Fitting a minibinder to the ribonuclease P protein

The surface this binder covers spans a helix, a neighboring stretch of sheet and lysine-bearing loops, mixing hydrophobic side chains with charged ones. It belongs to the ribonuclease P protein component from Flavobacteriia.

Target sequence: MKLSFGKDKKLKSQKAIEKIFYDGKNFHRFPVRAVYFYDADLEQEFKIGVSVPKKKFKKAVDRNLLKRRMREAFRLNQENLKLNGKLNIMFIYSGKEILPYSEIEKSMVALFGFLNSISDAHIENK

The starting design is a 77-residue minibinder: DLEDVYRFQRELRRLERQFLVLLARYKRLHAEADAAGGPSPAIQRAIDNTYEKIMDVMEEMAITSGDLAAAEARAAQ

Structure prediction before any mutation:
Amino acid sequence: MKLSFGKDKKLKSQKAIEKIFYDGKNFHRFPVRAVYFYDADLEQEFKIGVSVPKKKFKKAVDRNLLKRRMREAFRLNQENLKLNGKLNIMFIYSGKEILPYSEIEKSMVALFGFLNSISDAHIENK
Amino acid sequence: DLEDVYRFQRELRRLERQFLVLLARYKRLHAEADAAGGPSPAIQRAIDNTYEKIMDVMEEMAITSGDLAAAEARAAQ
């Protein structure tokens, strides 16, 4: 599995942005929300982004701290993510305050379980 | 609780319209860059700025959609 964060790349394409709007799905395990969609054009690559809303967190240092916690939680637990297919995922922080790493990690792991279950269902429907 | 549902529905519709406006701008900027054989620095900055705004709106849409679902559940009780 190949991890991709930041300003690159699949999420910047006009087609990917349009697909999020029309086809994107949403799943929540407080304090993290996953927005995800399947992209048949994705070349064997699993794409992940993290985001923290500017409306809720005005200070860049706070947003960067939360993004770092979400990225670290993903990095340390990514072997638990067993996706079959071409899935793009954006993890969005949904809490109103800065929560401890352990709360963010627990949420991310629960989201992985959900994503695994829908990946299996997606294969069955092909 | 019905007031919350109404408020979140209105906000979601506003965000959806904003998203579509930004997406149209994003497409125009890319078309302009393609016609010019690649983006000038000014066009590239406009592309990057528009992308950041799209991401901000998408984040708000996702959160507002969740807030709406929660408000709908409360109102159904």

All structures and effects on binding described here come from computation, not experiment.

The binder's first helix lies against Gln14, Ile17, Glu18 and Phe21 of the target helix. Its second helix shares that patch and extends over the target's sheet at Ser51, Met90 and Ile92. Every mutation is in the binder, and each mutant is built on and compared with the running best, initially the starting design.

1. What does Lys27→Tyr + Glu59→Ile do? Lys27, in the first helix, rests against target Gln14 and forms a salt bridge with Glu18. Glu59, in the second, hydrogen-bonds to target Ser51 and touches Ile92. Prediction: The calculation disfavors the pair. The mutant has no reliable modelled placement on the target, and neither mutation can be blamed separately.

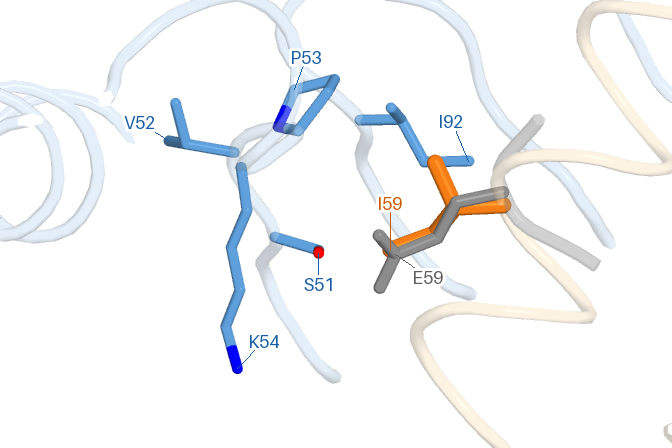
Glu59→Ile near target Ser51, Lys54 and Ile92, with the old side chain gray, the new one orange and target residues blue. Only one of the repeated predictions is pictured each time, with dashes for its possible hydrogen bonds; the text goes by what most predictions agree on, which may be fewer bonds.

2. How does Lys27→Leu fare? It puts a shorter, uncharged side chain where lysine meets target Gln14 and Glu18. Prediction: Predicted affinity decreases. The bound arrangement is too uncertain to read contacts from, but a purely hydrophobic residue may be a poor partner for these polar neighbors.

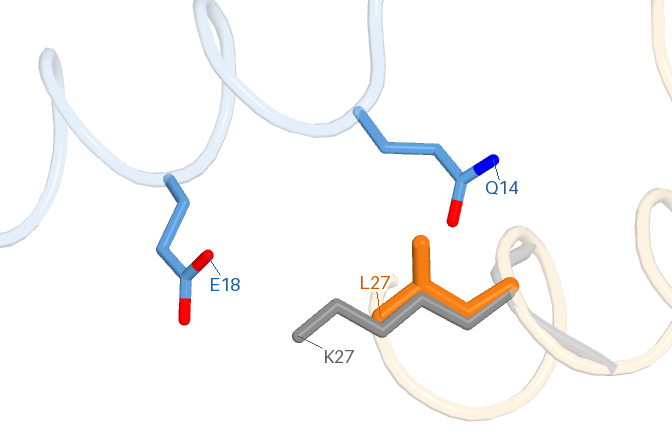
Lys27→Leu overlaid on the starting pose, beside target Gln14 and Glu18.

3. What about Glu16→Met + Phe19→Tyr? Both original residues lie in the first helix against target Phe21, and Phe19 also touches target Ile17. Prediction: The predicted effect is negative, and no dependable complex emerges. Removing a charge or bringing a hydroxyl into a hydrophobic patch could each be costly, but this mutant cannot separate them.

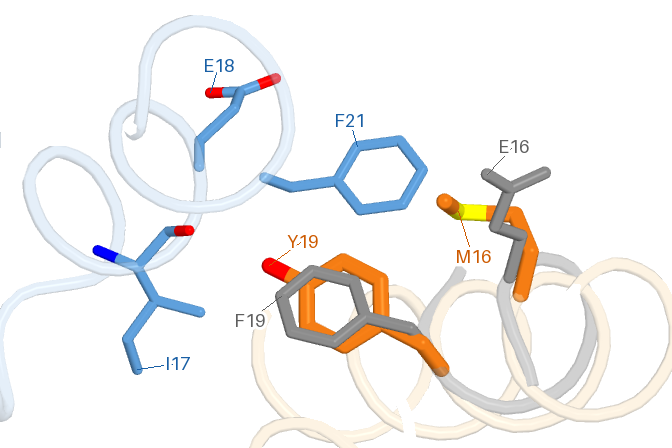
Glu16→Met + Phe19→Tyr overlaid on the starting pose, with target Ile17, Glu18 and Phe21.

4. What happens with Lys27→Arg, which keeps the positive charge beside target Gln14 and Glu18? Prediction: The swap is predicted to be damaging. The binder's position is uncertain, so contacts offer no explanation. Charge alone appears insufficient here, and lysine's slimmer shape may matter too.

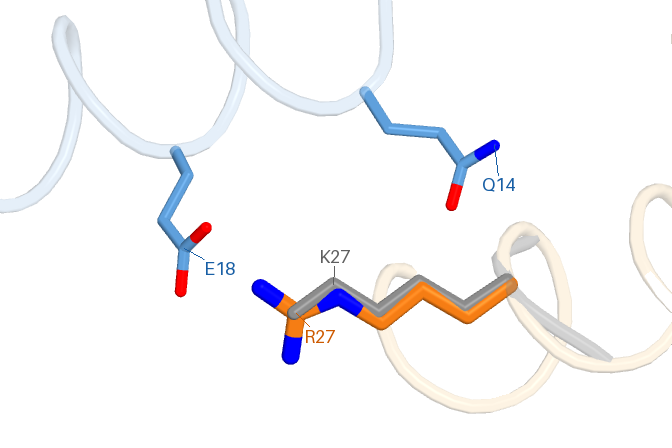
Lys27→Arg superimposed on the starting pose, near target Gln14 and Glu18.

5. How does Tyr26→Trp compare? This first-helix tyrosine hydrogen-bonds to the backbone of target Lys12 and lies against Gln14 and Ile17. Prediction: Predicted affinity falls, with no well-defined binding mode. Tryptophan is larger and lacks the hydroxyl, so it probably cannot reproduce tyrosine's combination of packing and hydrogen bonding.

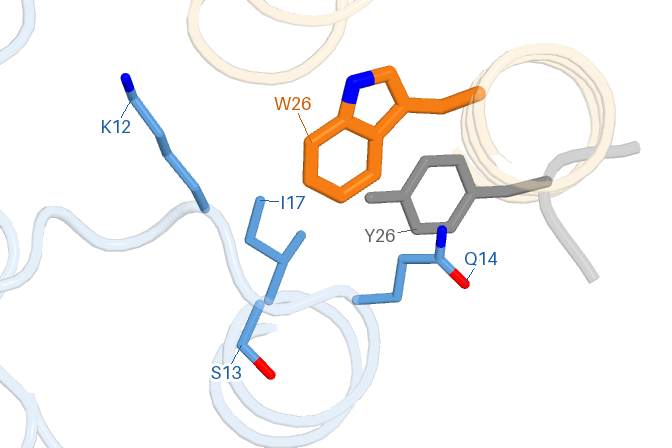
Tyr26→Trp among target Lys12, Ser13, Gln14 and Ile17.

6. What follows from Glu16→Val, where the glutamate leans on target Phe21? Prediction: Valine is disfavored by the calculation, and its contacts cannot be assigned with confidence. Being short and branched near the backbone, it may both reach the ring less easily and suit the binder's helix less well.

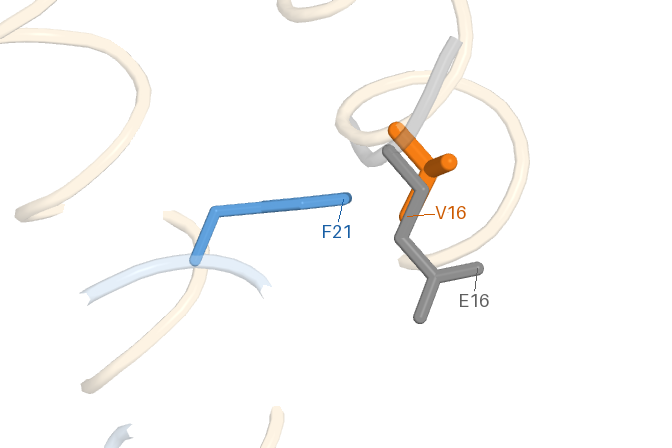
Glu16→Val beside target Phe21.

7. What is the effect of Asp56→Asn + Glu60→Asp in the second helix? Asp56 forms a salt bridge with target Lys54, while Glu60 only grazes target Lys55. Prediction: The pair is predicted to be tolerated, with no clear gain, and is not kept. Asn56 makes only marginal contact with target Lys54, as does Asp60 with target Lys55. The lost salt bridge seems to contribute little in this design.

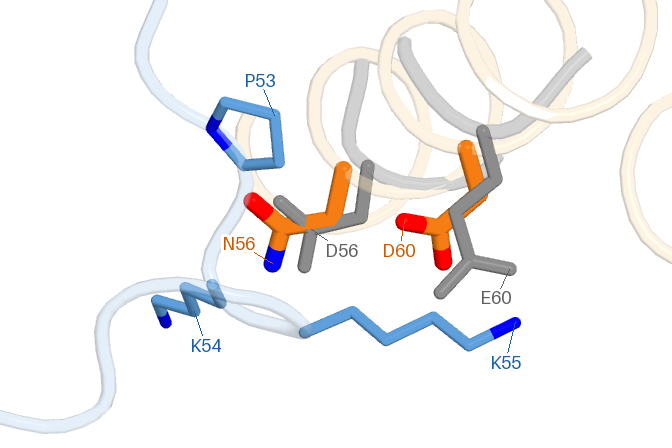
Asp56→Asn + Glu60→Asp alongside target Pro53, Lys54 and Lys55.

8. What does Tyr51→Glu + Met61→Arg bring? In the second helix, Tyr51 covers target Leu11, Lys12 and Ile17, and Met61 touches target Phe21. Prediction: Predicted affinity is about unchanged, so the starting design stays. The binder shifts, Glu51 finds no lasting partner, and Tyr26 loses its hydrogen bond to target Lys12. Arg61 both touches target Phe21 and hydrogen-bonds to its backbone, which may offset those losses.

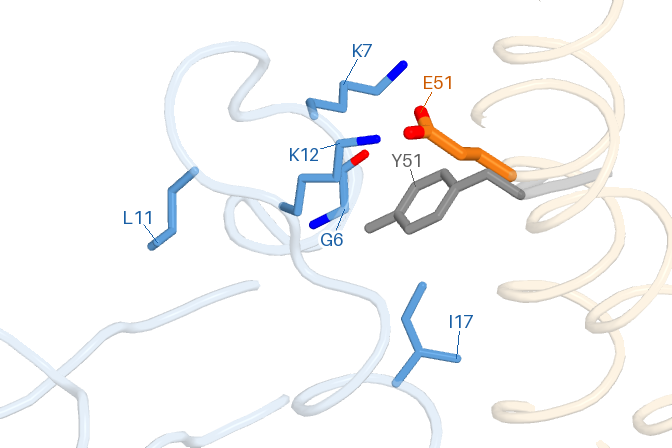
Tyr51→Glu near target Leu11, Lys12 and Ile17.

9. How does Tyr26→Gln + Ala62→Lys fare? Tyr26 contacts target Lys12, Gln14 and Ile17, while second-helix Ala62 hydrogen-bonds through its backbone to target Asn26. Prediction: Together they have a negative predicted effect, and the docking is left unresolved. Losing the aromatic ring or crowding the sheet with a long lysine might be responsible.

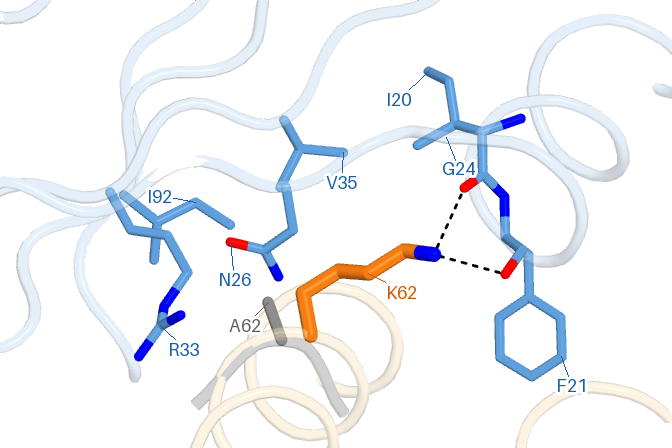
Ala62→Lys near target Asn26, Arg33, Val35 and Ile92.

10. What happens with Glu59→Gly? It removes the side chain that hydrogen-bonds to target Ser51 and rests on Ile92. Prediction: Predicted affinity increases greatly, and this mutant becomes the running best. Gly59 only brushes target Ser51, Met90 and Ile92. Binder Met55, however, now meets target Ile17 and Met90 and makes a backbone hydrogen bond to Ser51, while binder Ala62 loses its bond to target Asn26. Glycine usually destabilizes a helix, but here the space it frees probably lets the second helix settle against the sheet.

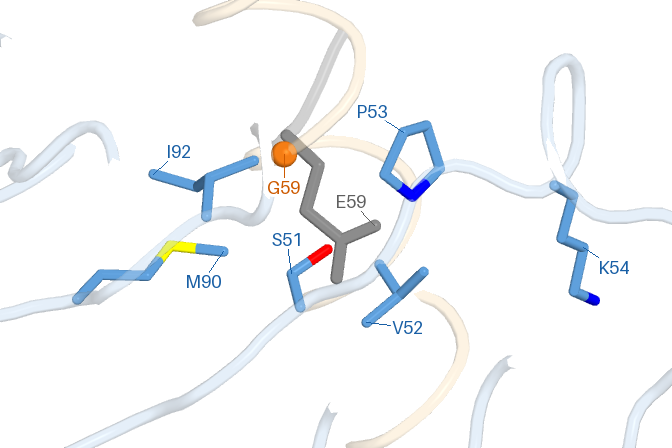
Glu59→Gly facing target Ser51, Met90 and Ile92.

11. On this new background, what does Tyr26→Trp + Asp56→Tyr do? Tyr26 bonds to the backbone of target Lys12 and touches Gln14 and Ile17, while Asp56 pairs with target Lys54. Prediction: The combination is predicted to be damaging. Trp26 lies against target Lys12, Ser13, Gln14 and Ile17 without the hydrogen bond, and Tyr56 touches target Pro53 and Lys54 without the salt bridge. Broader packing apparently fails to repay the lost polar interactions.

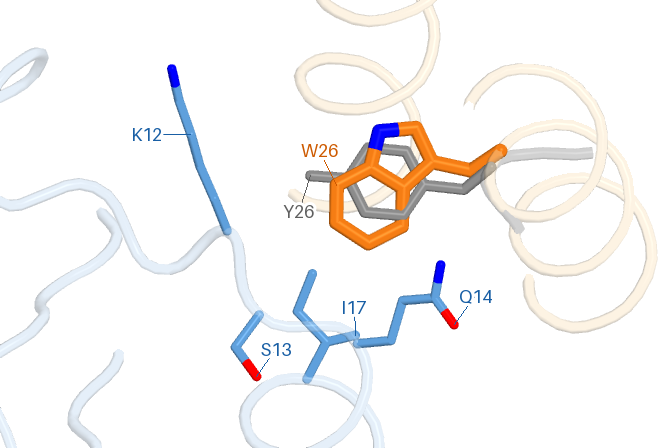
Tyr26→Trp beside target Lys12, Ser13, Gln14 and Ile17.

12. What about Glu16→Arg, reversing the charge of a residue that touches target Phe21? Prediction: Predicted affinity decreases. Arg16 still reaches the ring, but the salt bridge from binder Glu11 to target Lys55 disappears. One possible reason is that extra positive charge sits poorly near this lysine-rich target.

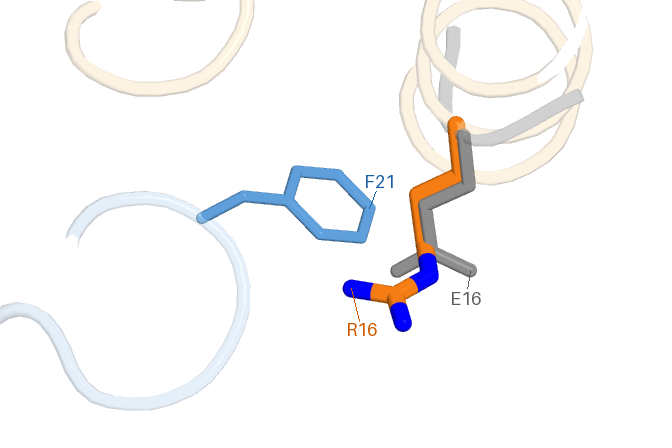
Glu16→Arg next to target Phe21.

13. How does Ile54→Phe compare, at a second-helix position resting on target Ile17? Prediction: The calculation disfavors it. Phe54 keeps that contact, but binder Tyr26 and Met55 lose theirs with the same isoleucine, and Met58 leaves target Phe21. Although binder Leu20 gains contact with target Phe21 and Met55 with target Gly49, the larger ring seems to displace well-seated neighbors.

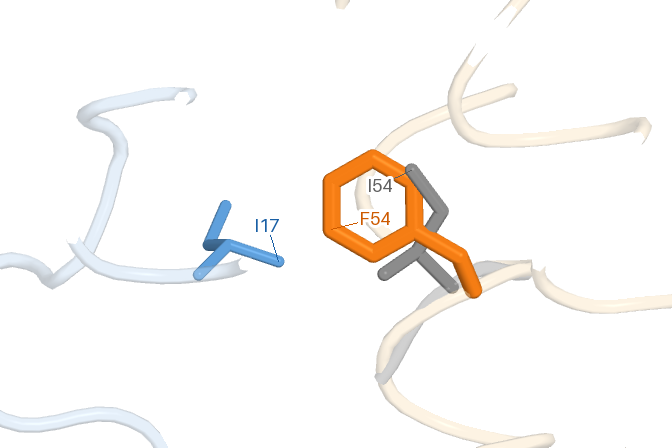
Ile54→Phe next to target Ile17.

14. What is the effect of Leu23→Lys, where the first-helix leucine lies against target Glu18? Prediction: The predicted effect is strongly negative. Lys23 forms a salt bridge with that glutamate, but binder Lys27 loses both its own bridge and its contact with target Gln14. Farther away, binder Ala62 leaves target Ile92, and Glu60 picks up target Pro53 and Lys54. The new ion pair probably just replaces an existing one, at the cost of placing a charge beside the hydrophobic patch.

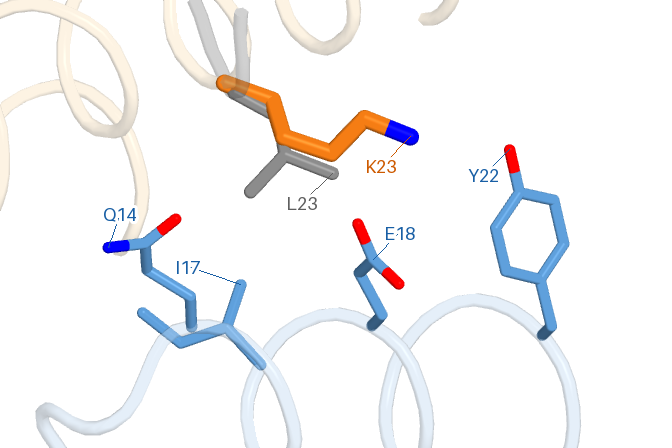
Leu23→Lys among target Gln14, Ile17, Glu18 and Tyr22.

15. What does Lys27→Tyr do on its own? In the running best, the lysine touches target Gln14 and pairs with Glu18. Prediction: Predicted affinity drops sharply. Tyr27 retains the Gln14 contact and offers Glu18 a hydrogen bond in place of the salt bridge. New contacts also appear along the second helix, including binder Asp56 with target Lys67. A bulky neutral ring may suit this polar edge poorly, though the contacts do not explain the size of the drop.

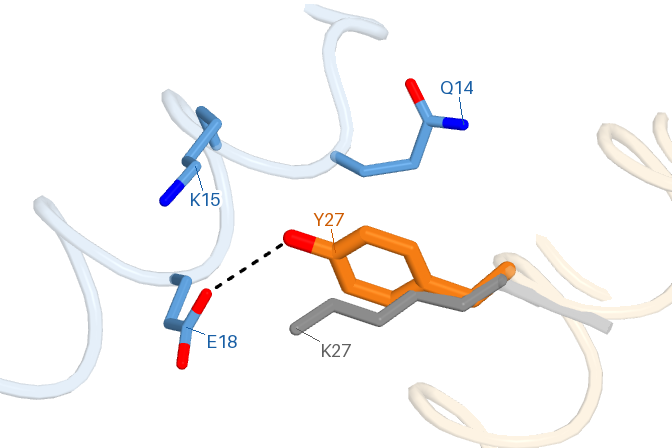
Lys27→Tyr near target Gln14, Lys15 and Glu18.

16. How does Leu23→Phe + Met58→Leu fare? Leu23 touches target Glu18, and second-helix Met58 sits among target Ile20, Phe21 and Met90. Prediction: The pair is predicted to be advantageous and joins Gly59 in the running best. Phe23 spans target Gln14, Ile17 and Glu18, while Leu58 keeps target Phe21 and Met90. Binder Leu20 regains target Phe21 and Ala62 recovers its bond to target Asn26, although Lys27 loses its salt bridge. A closer hydrophobic fit plausibly outweighs that loss, but neither mutation can take the credit alone.

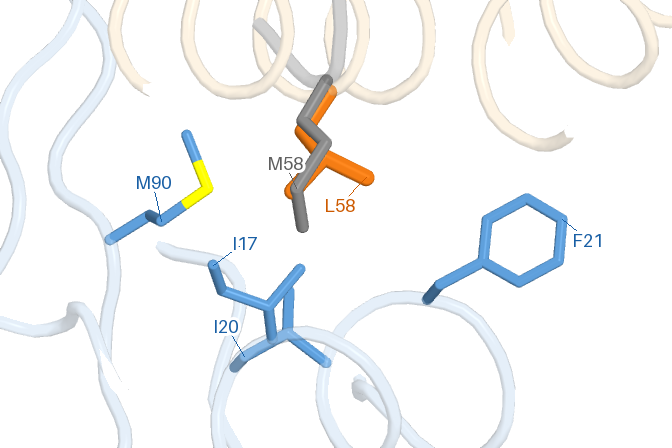
Met58→Leu among target Ile17, Ile20, Phe21 and Met90.

17. What follows from Met55→Gln? This second-helix methionine touches target Met90, and its backbone hydrogen-bonds to target Ser51. Prediction: Glutamine is disfavored by the calculation. The backbone bond survives and binder Leu58 gains target Ile20, but the contact from position 55 to Met90 is gone. Since the two side chains are similar in length, methionine's hydrophobic character is probably what counts.

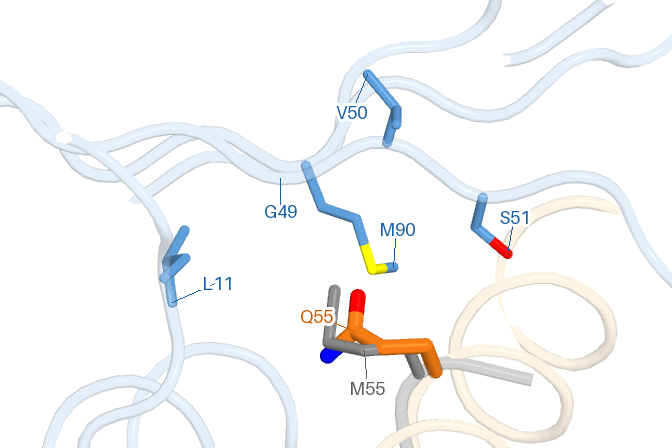
Met55→Gln near target Leu11, Gly49, Ser51 and Met90.

18. What happens with Met61→Ile, another position touching target Phe21? Prediction: The predicted effect is roughly neutral, and the running best keeps methionine. Ile61 meets the same ring, suggesting that this position accepts more than one side-chain shape.

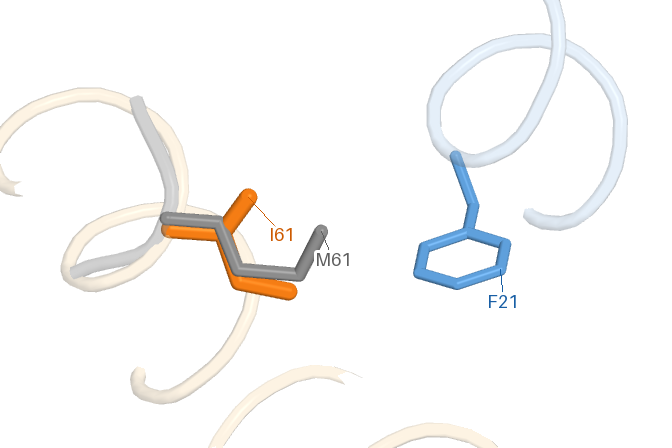
Met61→Ile beside target Phe21.

19. What does Tyr26→Ala + Leu58→Phe do? Tyr26 bonds to the backbone of target Lys12 and covers Gln14 and Ile17, while Leu58 contacts target Phe21 and Met90. Prediction: The pair is predicted to be severely damaging. Ala26 has no persistent contact, whereas Phe58 reaches target Ile17, Ile20, Phe21, Met90 and Ile92. The binder moves, gaining salt bridges to target Lys67 and Arg71 but drawing its own Glu16 and Phe19 off target Phe21. Losing the tyrosine anchor, wedging in a larger ring, or both could be the cause.

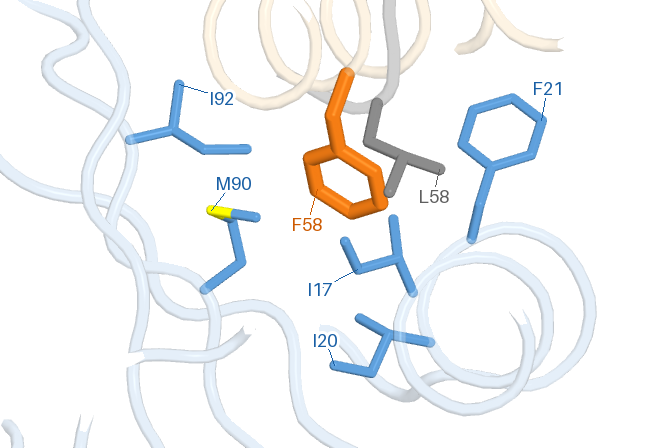
Leu58→Phe among target Ile17, Ile20, Phe21, Met90 and Ile92.

The overall best design is mutant 16, which carries Leu23→Phe + Met58→Leu + Glu59→Gly and has far higher predicted affinity than the start.

Its sequence: DLEDVYRFQRELRRLERQFLVLFARYKRLHAEADAAGGPSPAIQRAIDNTYEKIMDVLGEMAITSGDLAAAEARAAQ

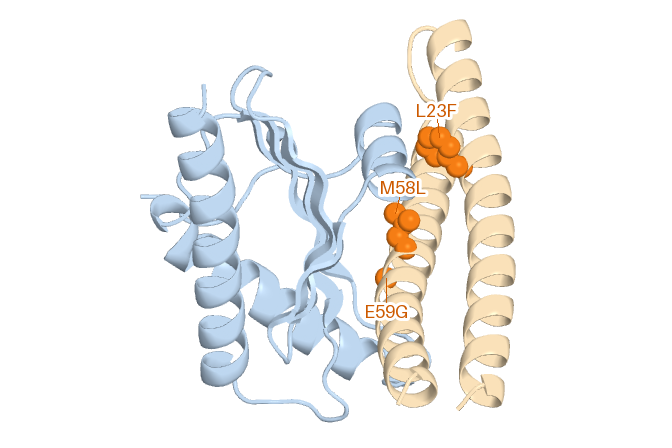
The final complex, with the target pale blue, the binder pale orange and side chains that differ from the start shown as orange spheres.

What does this target want from a binder? The predictions favor a closely fitted hydrophobic face over target Ile17, Phe21 and Met90. The binder's first helix supplies Phe19, Leu20, Phe23 and Tyr26, and its second supplies Ile54, Met55 and Leu58. Phenylalanine at 23 and leucine at 58 are supported as a pair, and hydrophobic methionine is preferred to glutamine at 55. The largest predicted gain comes from glycine at 59, where leaving room over the sheet seems worth more than a side-chain hydrogen bond.

Around that face, the predictions favor tyrosine at binder position 26, which both packs and bonds to the target backbone, along with glutamate at 16 and lysine at 27. Every replacement tried for that lysine is disfavored, even though the best design does without its salt bridge. Position 61 is more permissive, and changes at 51, 56 and 60 are tolerated in particular pairs.

The calculations argue against positive charge at binder positions 16 and 23, a larger ring at 26 and an aromatic residue at 54. Several disfavored mutants gain contacts, so each new contact is best judged together with what its neighbors give up.